Substitutions in an antibody against ribosome-binding factor A

The surface we are looking at on ribosome-binding factor A runs along a helix, through the loop that follows it and onto a strand, with an acidic loop and a hydrophobic stretch of another helix close by. Our binder, an antibody Fv, covers it with loops from both chains. Structures and outcomes alike are computed rather than measured, each effect coming from a comparison of predicted interfaces.

Here is the target: MGRNYRQGRLGEEIKKCISGYLLNGIKDPRLSARIITISAVEVSSDGSYATVYFTPLTLSDEDSREVAKEVLTAFNSAKGLFRTKISHDIKLRHAPELNFKLDSSMEYGRHIDEIIDGFNKPEGNKND

And here is the starting antibody: VH: QVQLQESGPGLVKPSQTLSLTCSFSGFSLNFYVIGIGWIRQPSGKGLEWLAYIFYADIKSYNPSLKSRLTISKDTSKNQVSLKITSVTAADTAVYFCARQLGRILDYWGQGTLVTVSS VL: DIQMTQSTSSLSASVGDRVTITCRASQRIDGALAWYQQKPGKAVKLLIYYASRLQSGVPSRFSGSGSGTDYTLTISSLQQEDFATYFCQQGYDLPWTFGQGTKLEIK

This is the structural model for those sequences.
């Protein structure tokens, strides 16, 4: 109970840190020139691993599977940069190892406008 | 249907604090990539980005002004506020707020003029 | 800070003309560039994001291109409503910075 609560708080702090770094700081254009949603960060019970679930927003003229592969490759090549940012911002002696996974539950292949419209729908609407 | 509107004092005296409010509708600050940015434009001059704030209180300030800037949000009212302390004539400008989607400013308000004059 | 330069401050053209507006960054920004349209008394309008992506609701006569440090906005057949000032903006590094603008005027 208390350990899961603490690991849940760490997951939310990591999510905020990664999301902020995607907004500003990361330079790889496969990450910086896209809108990428971090939907969840799950930290292992011993705090040594964190699974980061992401969804890139794709354009109508793009293959959403190829975009996801490209973004995953970019995340994996940038693991050290993300771990450094996490250690600095959260003041951890040892940041968890990062495991980036595509969040297949998100509206894969949706346009930016469609995702924005989904956020603006009133509560109780089942259309999104 | 996305709309943003700036409100401010019109006239501010030097050394005072300028307070601006952005009221928006057609969206909420309820997602990590949605934020509000502030931009200003002195008469006949270019645009200068001032600050942004996102849903999770992820915020940044233009370093040239950061000691004078404070940005805050009231998500229950769909409002974002910007304060600029110790104003001078150089702070005379049209002030815009805009929805920030990631690193882009996709919808802007029409702007509000603030004049700093004794 | 990354400086954004629009070498032309004013441009005269006629309806139907093809118009190209340029923007240069003081360092590589790797496609992190947007184009905006500003008319007096109107809200600023996003046209192009990530160098080449057309914003929803923007006519297809607008297009963007470029990479590295050099970027262009093209209007393939100028319409009466396109006379405005156009700004580029980099989103690569804070502070976000804008070009000084290019005013497109009726010849």
């Amino acid at each position: 109970m208390g350990r899961n609560y603490r690991q849940g708080r760490l997951g939310e702090e990591i999510k905020k840190c990664i999301s902020g770094y995607l907004l500003n700081g990361i330079k790889d254009p496969r990450l910086s020139a896209r809108i990428i949603t971090i939907s969840a960060v799950e930290v292992s019970s011993d705090g040594s691993y964190a699974t980061v679930y992401f969804t890139p927003l794709t354009l109508s003229d793009e293959d959403s599977r190829e975009v996801a592969k490209e973004v995953l490759t970019a995340f994996n090549s940038a693991k050290g940069l993300f771990r450094t940012k996490i250690s600095h911002d959260i003041k951890l002696r040892h940041a968890p190892e990062l495991n980036f996974k595509l969040d297949s539950s998100m509206e894969y292949g949706r346009h930016i406008d469609e995702i924005i419209d989904g956020f603006n729908k009133p509560e109780g609407n089942k259309n999104d | 249907q996305v709309q943003l509107q700036e409100s401010g004092p019109g006239l501010v005296k030097p050394s005072q604090t300028l307070s601006l409010t952005c009221s928006f509708s057609g969206f909420s600050l309820n997602f990590y990539v949605i934020g509000i940015g502030w931009i200003r434009q002195p008469s006949g001059k270019g645009l200068e980005w001032l600050a942004y704030i996102f849903y999770a209180d992820i915020k940044s300030y233009n370093p040239s002004l950061k000691s004078r800037l404070t940005i805050s949000k009231d998500t229950s009212k769909n409002q974002v506020s910007l304060k600029i302390t110790s104003v001078t004539a150089a702070d005379t400008a049209v002030y815009f707020c805009a929805r920030q989607l990631g690193r882009i400013l996709d919808y802007w308000g029409q702007g509000t003029l603030v004049t700093v004059s004794s | 800070d990354i400086q954004m330069t629009q070498s032309t401050s004013s441009l005269s053209a006629s309806v139907g003309d093809r118009v190209t507006i340029t923007c240069r960054a003081s360092q590589r920004i790797d496609g992190a560039l947007a184009w905006y349209q500003q008319k007096p008394g109107k809200a600023v309008k996003l046209l192009i994001y990530y160098a080449s992506r057309l914003q929803s609701g923007v006519p297809s006569r607008f297009s963007g291109s470029g990479s590295g440090t050099d970027y262009t906005l093209t209007i393939s057949s100028l319409q009466q409503e396109d006379f405005a000032t156009y700004f580029c903006q980099q989103g690569y590094d804070l502070p976000w910075t804008f070009g000084q603008g290019t005013k497109l005027e009726i010849k």

Numbering runs sequentially along each chain, without an antibody scheme. Each step makes a substitution in the template, the best design so far, and is judged against it.

1. We begin with leucine in place of heavy-chain Arg103, in CDR-H3. What this does to predicted binding is reduce it sharply. Arginine hydrogen-bonds to the backbone of target Leu22, Leu23 and Ile26 and lies against Leu23 and Ser32. With leucine, the antibody cannot be placed reliably on the target. A leucine side chain donates no hydrogen bonds, which probably explains the loss, and we keep arginine.

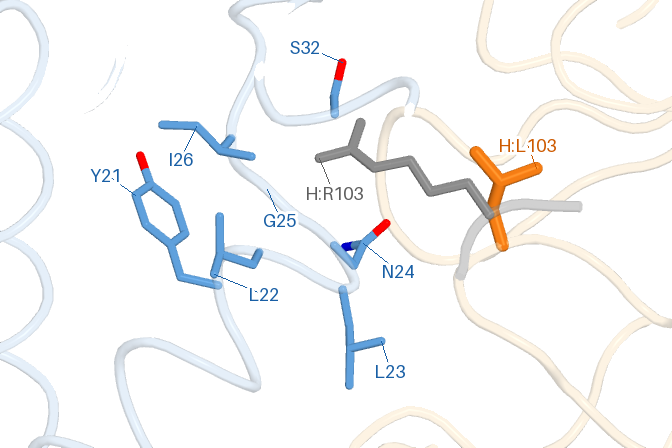
Leucine (orange, new) in place of heavy-chain Arg103 (gray, old), with target residues in blue, including Leu22, Leu23, Ile26 and Ser32. In every panel, a dashed line is a polar contact in that particular model; some don't hold up in repeat predictions, and the text doesn't count them.

2. If we put tyrosine in place of heavy-chain Phe27, in CDR-H1, binding is expected to stay about the same. Neither ring keeps in contact with the target, so the added hydroxyl apparently has little to offer. Elsewhere, heavy-chain Ile58 loses touch with target Gly20 and Leu23 at no evident cost. The template stands.

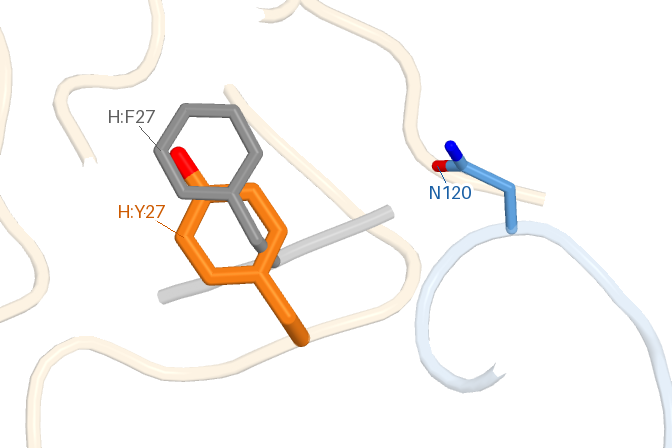
Tyrosine in place of heavy-chain Phe27, with target Asn120.

3. The variant with serine in place of heavy-chain Asp106, in CDR-H3, shows essentially unchanged predicted binding. Aspartate only grazes target Ile116, and serine makes no lasting contact. The charge seems to matter little beside this hydrophobic residue, and aspartate stays.

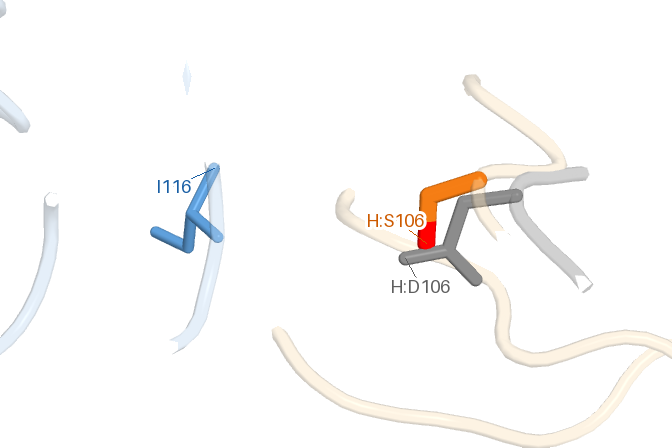
Serine in place of heavy-chain Asp106, with target Ile116.

4. Next comes isoleucine in place of heavy-chain Val33, in CDR-H1. Its predicted effect is to weaken binding. Both side chains rest on target Ile35, so the contacts alone do not explain the drop. Perhaps there is too little room for the extra carbon. We keep valine.

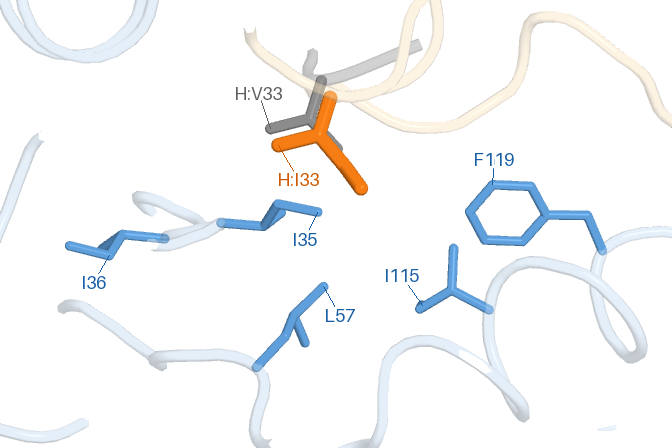
Isoleucine in place of heavy-chain Val33, with target Ile35, Ile36, Leu57, Ile115 and Phe119.

5. If tyrosine goes in place of heavy-chain Ile58, in CDR-H2, binding is predicted to weaken. Isoleucine lies along the target helix, touching Lys16, Ser19, Gly20 and Leu23. Tyrosine retains only Gly20, and heavy-chain Tyr32 also comes away from target Lys15. The long, flat ring probably fits this helical face less well than the compact branched chain, which we retain.

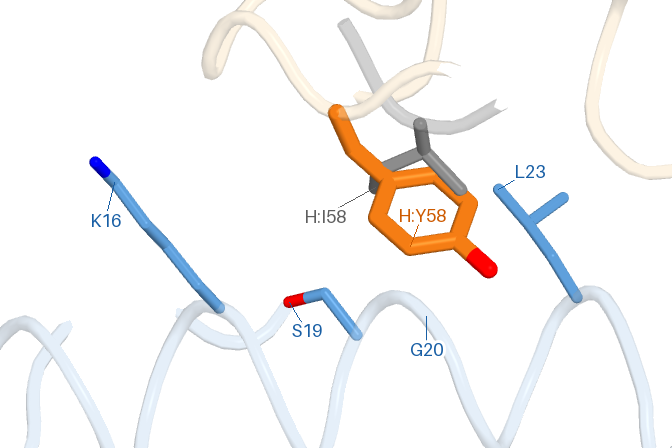
Tyrosine in place of heavy-chain Ile58, with target Lys16, Ser19, Gly20 and Leu23.

6. The variant with methionine in place of heavy-chain Asn30, in CDR-H1, shows much the same modelled binding. Asparagine has no regular partner on the target, whereas methionine reaches Gly124. Meanwhile, heavy-chain Phe31 leaves target Thr37, and heavy-chain Ile58 leaves target Leu23. Gain and loss may cancel, and the template is unchanged.

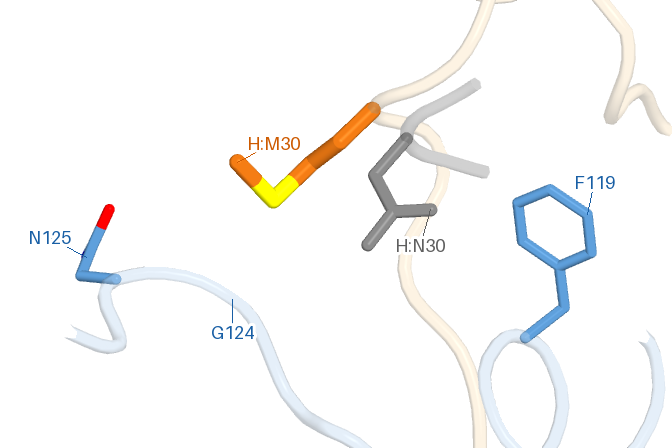
Methionine in place of heavy-chain Asn30, with target Phe119, Gly124 and Asn125.

7. Next door we have proline in place of heavy-chain Phe31. What it does to predicted binding is essentially nothing. The ring's contact with target Thr37 disappears, proline supplies no replacement, and heavy-chain Ile58 slips off target Gly20 and Leu23. These contacts appear dispensable in this template, but without a gain we keep phenylalanine.

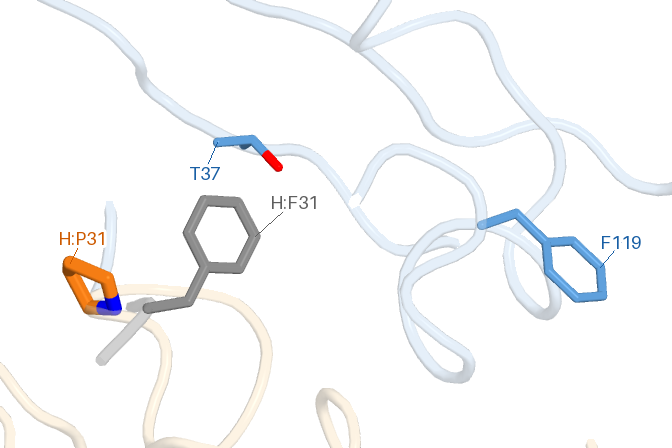
Proline in place of heavy-chain Phe31, with target Thr37 and Phe119.

8. If we introduce asparagine in place of light-chain Arg53, in CDR-L2, computed binding stays about level. Both residues lean on target Leu59, but only arginine forms salt bridges with target Asp61 and Glu62. Surface salt bridges often contribute little because water competes for the charges, and that may apply here. Arginine remains.

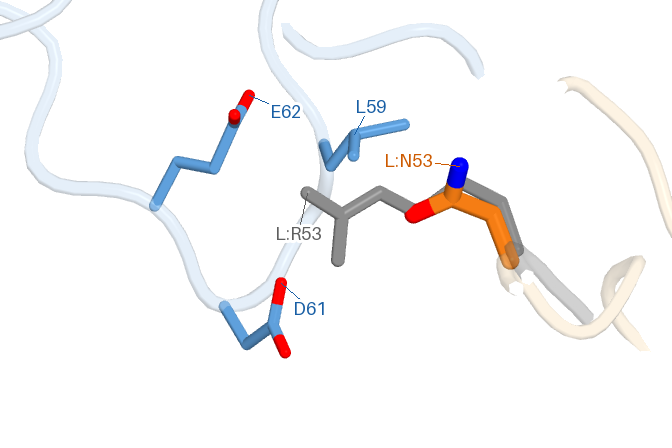
Asparagine in place of light-chain Arg53, with target Leu59, Asp61 and Glu62.

9. Back in CDR-H1, the variant with valine in place of heavy-chain Asn30 shows no real change in predicted binding. Neither residue engages the target consistently, and heavy-chain Phe31 again loses target Thr37. Together with methionine, this suggests a tolerant position. We leave it as asparagine.

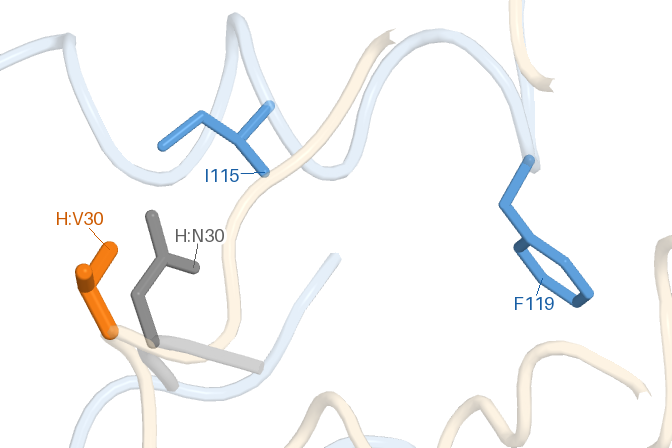
Valine in place of heavy-chain Asn30, with target Ile115 and Phe119.

10. Now take glycine in place of light-chain Trp96, in CDR-L3. Its effect on predicted binding is a large reduction. Tryptophan only brushes target Leu23 and Asn24, yet with glycine no dependable arrangement of the complex emerges. Such light contact cannot readily explain this. The bulky ring may brace the neighbouring loops, support that a flexible glycine cannot give. Tryptophan stays.

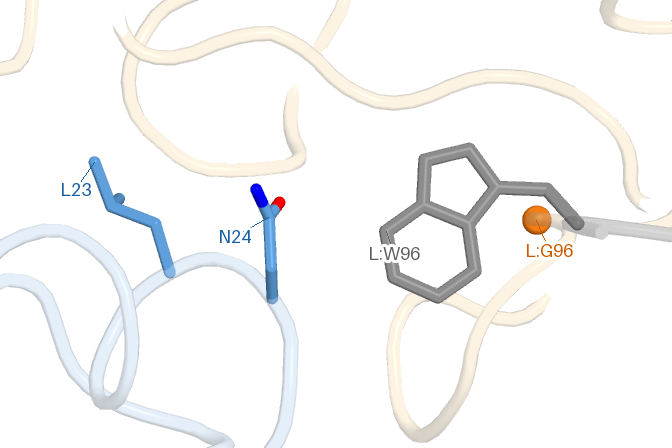
Glycine in place of light-chain Trp96, with target Leu23 and Asn24.

11. If phenylalanine goes in place of heavy-chain Ile34, in CDR-H1, binding is expected to remain similar. Isoleucine has no persistent contact, while phenylalanine meets target Phe119, and heavy-chain Tyr52 picks up target Leu23. However, heavy-chain Phe31, Tyr32 and Ile58 lose target Thr37, Ser19 and Gly20, respectively. It looks like an even trade, and we do not carry it forward.

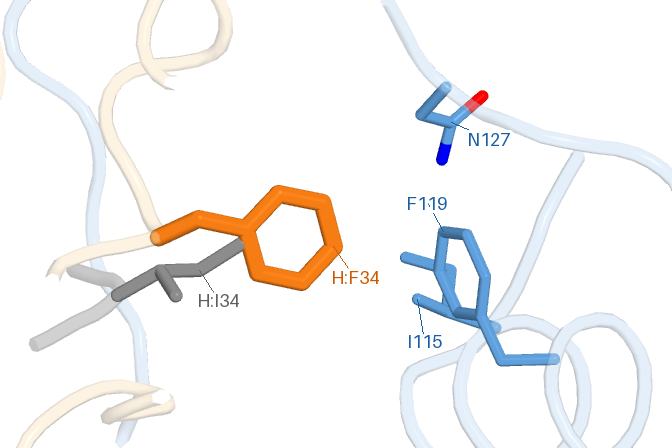
Phenylalanine in place of heavy-chain Ile34, with target Ile115, Phe119 and Asn127.

12. The variant with isoleucine in place of heavy-chain Leu101, in CDR-H3, shows about the same computed binding. Leucine sits against target Ile112 and Ile116, whereas isoleucine settles on target Ile35. One hydrophobic partner seems to serve about as well as another, and the template keeps leucine.

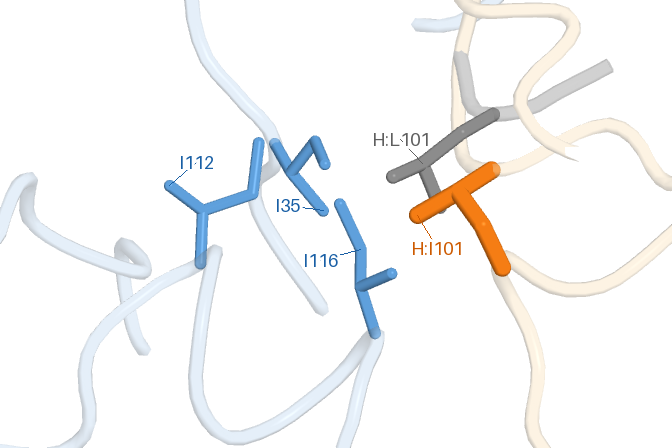
Isoleucine in place of heavy-chain Leu101, with target Ile35, Ile112 and Ile116.

13. Consider alanine in place of light-chain Leu94, in CDR-L3. This does next to nothing to predicted binding. Shortening the side chain removes its packing against target Asn24, but the hydrogen bond from the antibody backbone to that residue survives. The bulk appears optional, though we stay with leucine.

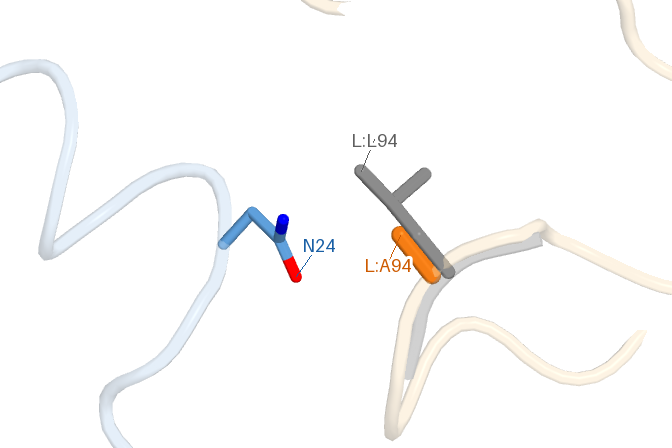
Alanine in place of light-chain Leu94, with target Asn24.

14. If we put aspartate in place of heavy-chain Tyr32, in CDR-H1, binding is predicted to improve. Tyrosine lies against Lys15 and Ser19 on the target helix, while aspartate touches Thr37 on the target strand. A short polar side chain may fit better beside that strand. Nearby target lysines might also favor its negative charge, although no salt bridge appears. This variant becomes the template.

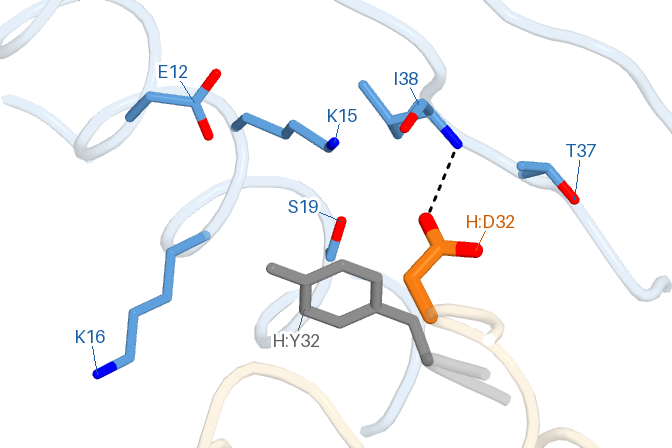
Aspartate in place of heavy-chain Tyr32, with target Glu12, Lys15, Lys16, Ser19, Thr37 and Ile38.

15. The variant with alanine in place of light-chain Tyr50, in CDR-L2, shows modelled binding close to that of the new template. Tyrosine covers target Ala33 and Arg34, whereas alanine scarcely reaches Ala33. The ring's packing seems to add little at this stage. With nothing gained, tyrosine stays.

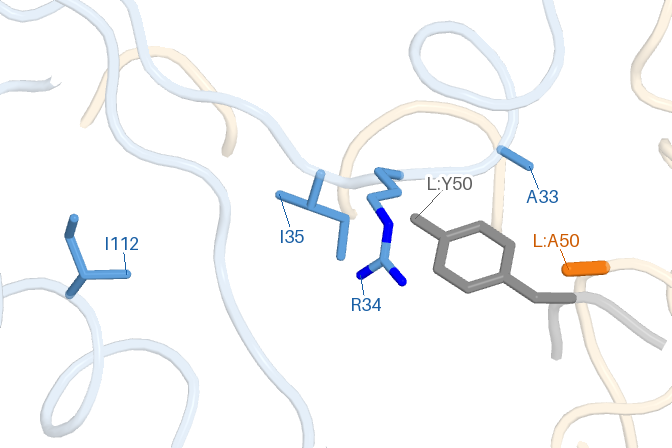
Alanine in place of light-chain Tyr50, with target Ala33, Arg34, Ile35 and Ile112.

16. We turn to serine in place of light-chain Gly91, in CDR-L3. What this does to predicted binding is improve it. Neither residue has a steady hold on the target, but the antibody shifts position. Light-chain Tyr50 gains a hydrogen bond to the backbone of target Arg34, and heavy-chain Leu101 gives up a contact it makes with target Ile35 in the template. The benefit is presumably indirect, perhaps because serine restricts the loop's flexibility. We carry it forward.

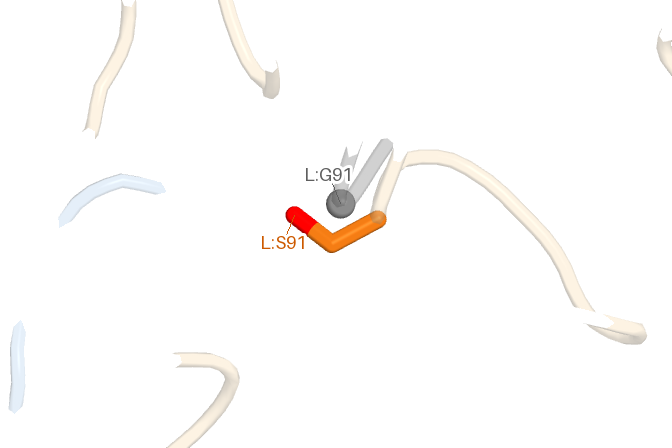
Serine in place of light-chain Gly91, with no target residue near enough to be drawn.

The best design therefore combines heavy-chain Asp32 with light-chain Ser91. It is predicted to bind far better than the starting antibody, and its interface is modelled with confidence.

Here is its sequence: VH: QVQLQESGPGLVKPSQTLSLTCSFSGFSLNFDVIGIGWIRQPSGKGLEWLAYIFYADIKSYNPSLKSRLTISKDTSKNQVSLKITSVTAADTAVYFCARQLGRILDYWGQGTLVTVSS VL: DIQMTQSTSSLSASVGDRVTITCRASQRIDGALAWYQQKPGKAVKLLIYYASRLQSGVPSRFSGSGSGTDYTLTISSLQQEDFATYFCQQSYDLPWTFGQGTKLEIK

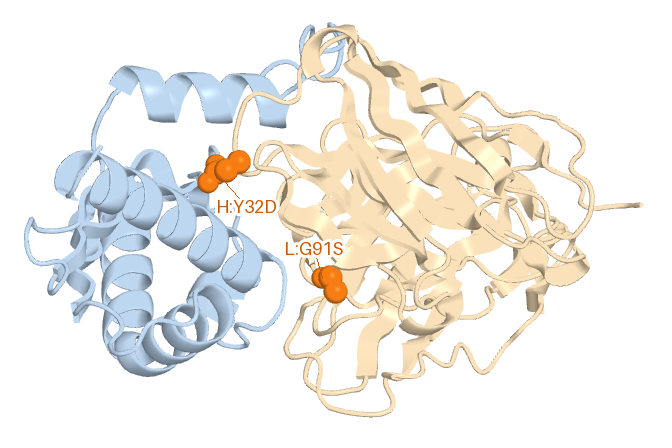
The whole final complex, with the target pale blue, the antibody pale orange, and heavy-chain Asp32 and light-chain Ser91 as orange spheres.

So what does this target want? The predictions favor arginine at heavy-chain position 103, donating hydrogen bonds to the target backbone where the helix ends. They also favor keeping light-chain Trp96, probably as structural support. The gains come from a short acidic residue at heavy-chain position 32, which in the final complex also hydrogen-bonds to the backbone of target Ile38, and from serine at light-chain position 91, which seems to act from a distance.

Around these, the predictions prefer compact hydrophobic side chains: heavy-chain Val33 against target Ile35, and heavy-chain Ile58 along the helix. In the final complex, heavy-chain Phe31, Ile34 and Leu101 cover the target stretch from His111 to Ile116, and heavy-chain Tyr52 and Phe54 meet target Leu23. Light-chain Tyr92 and Asp93 hold target Lys27. No step substitutes those last four antibody residues, so their importance is open.

Removing the salt bridges of light-chain Arg53, trimming light-chain Leu94 or adding hydrophobic bulk at heavy-chain positions 30 and 34 makes little predicted difference in the starting antibody. What the predictions advise against is enlarging heavy-chain Val33, putting a tyrosine ring at heavy-chain position 58 and, above all, stripping away the polar head of heavy-chain Arg103 or the ring of light-chain Trp96.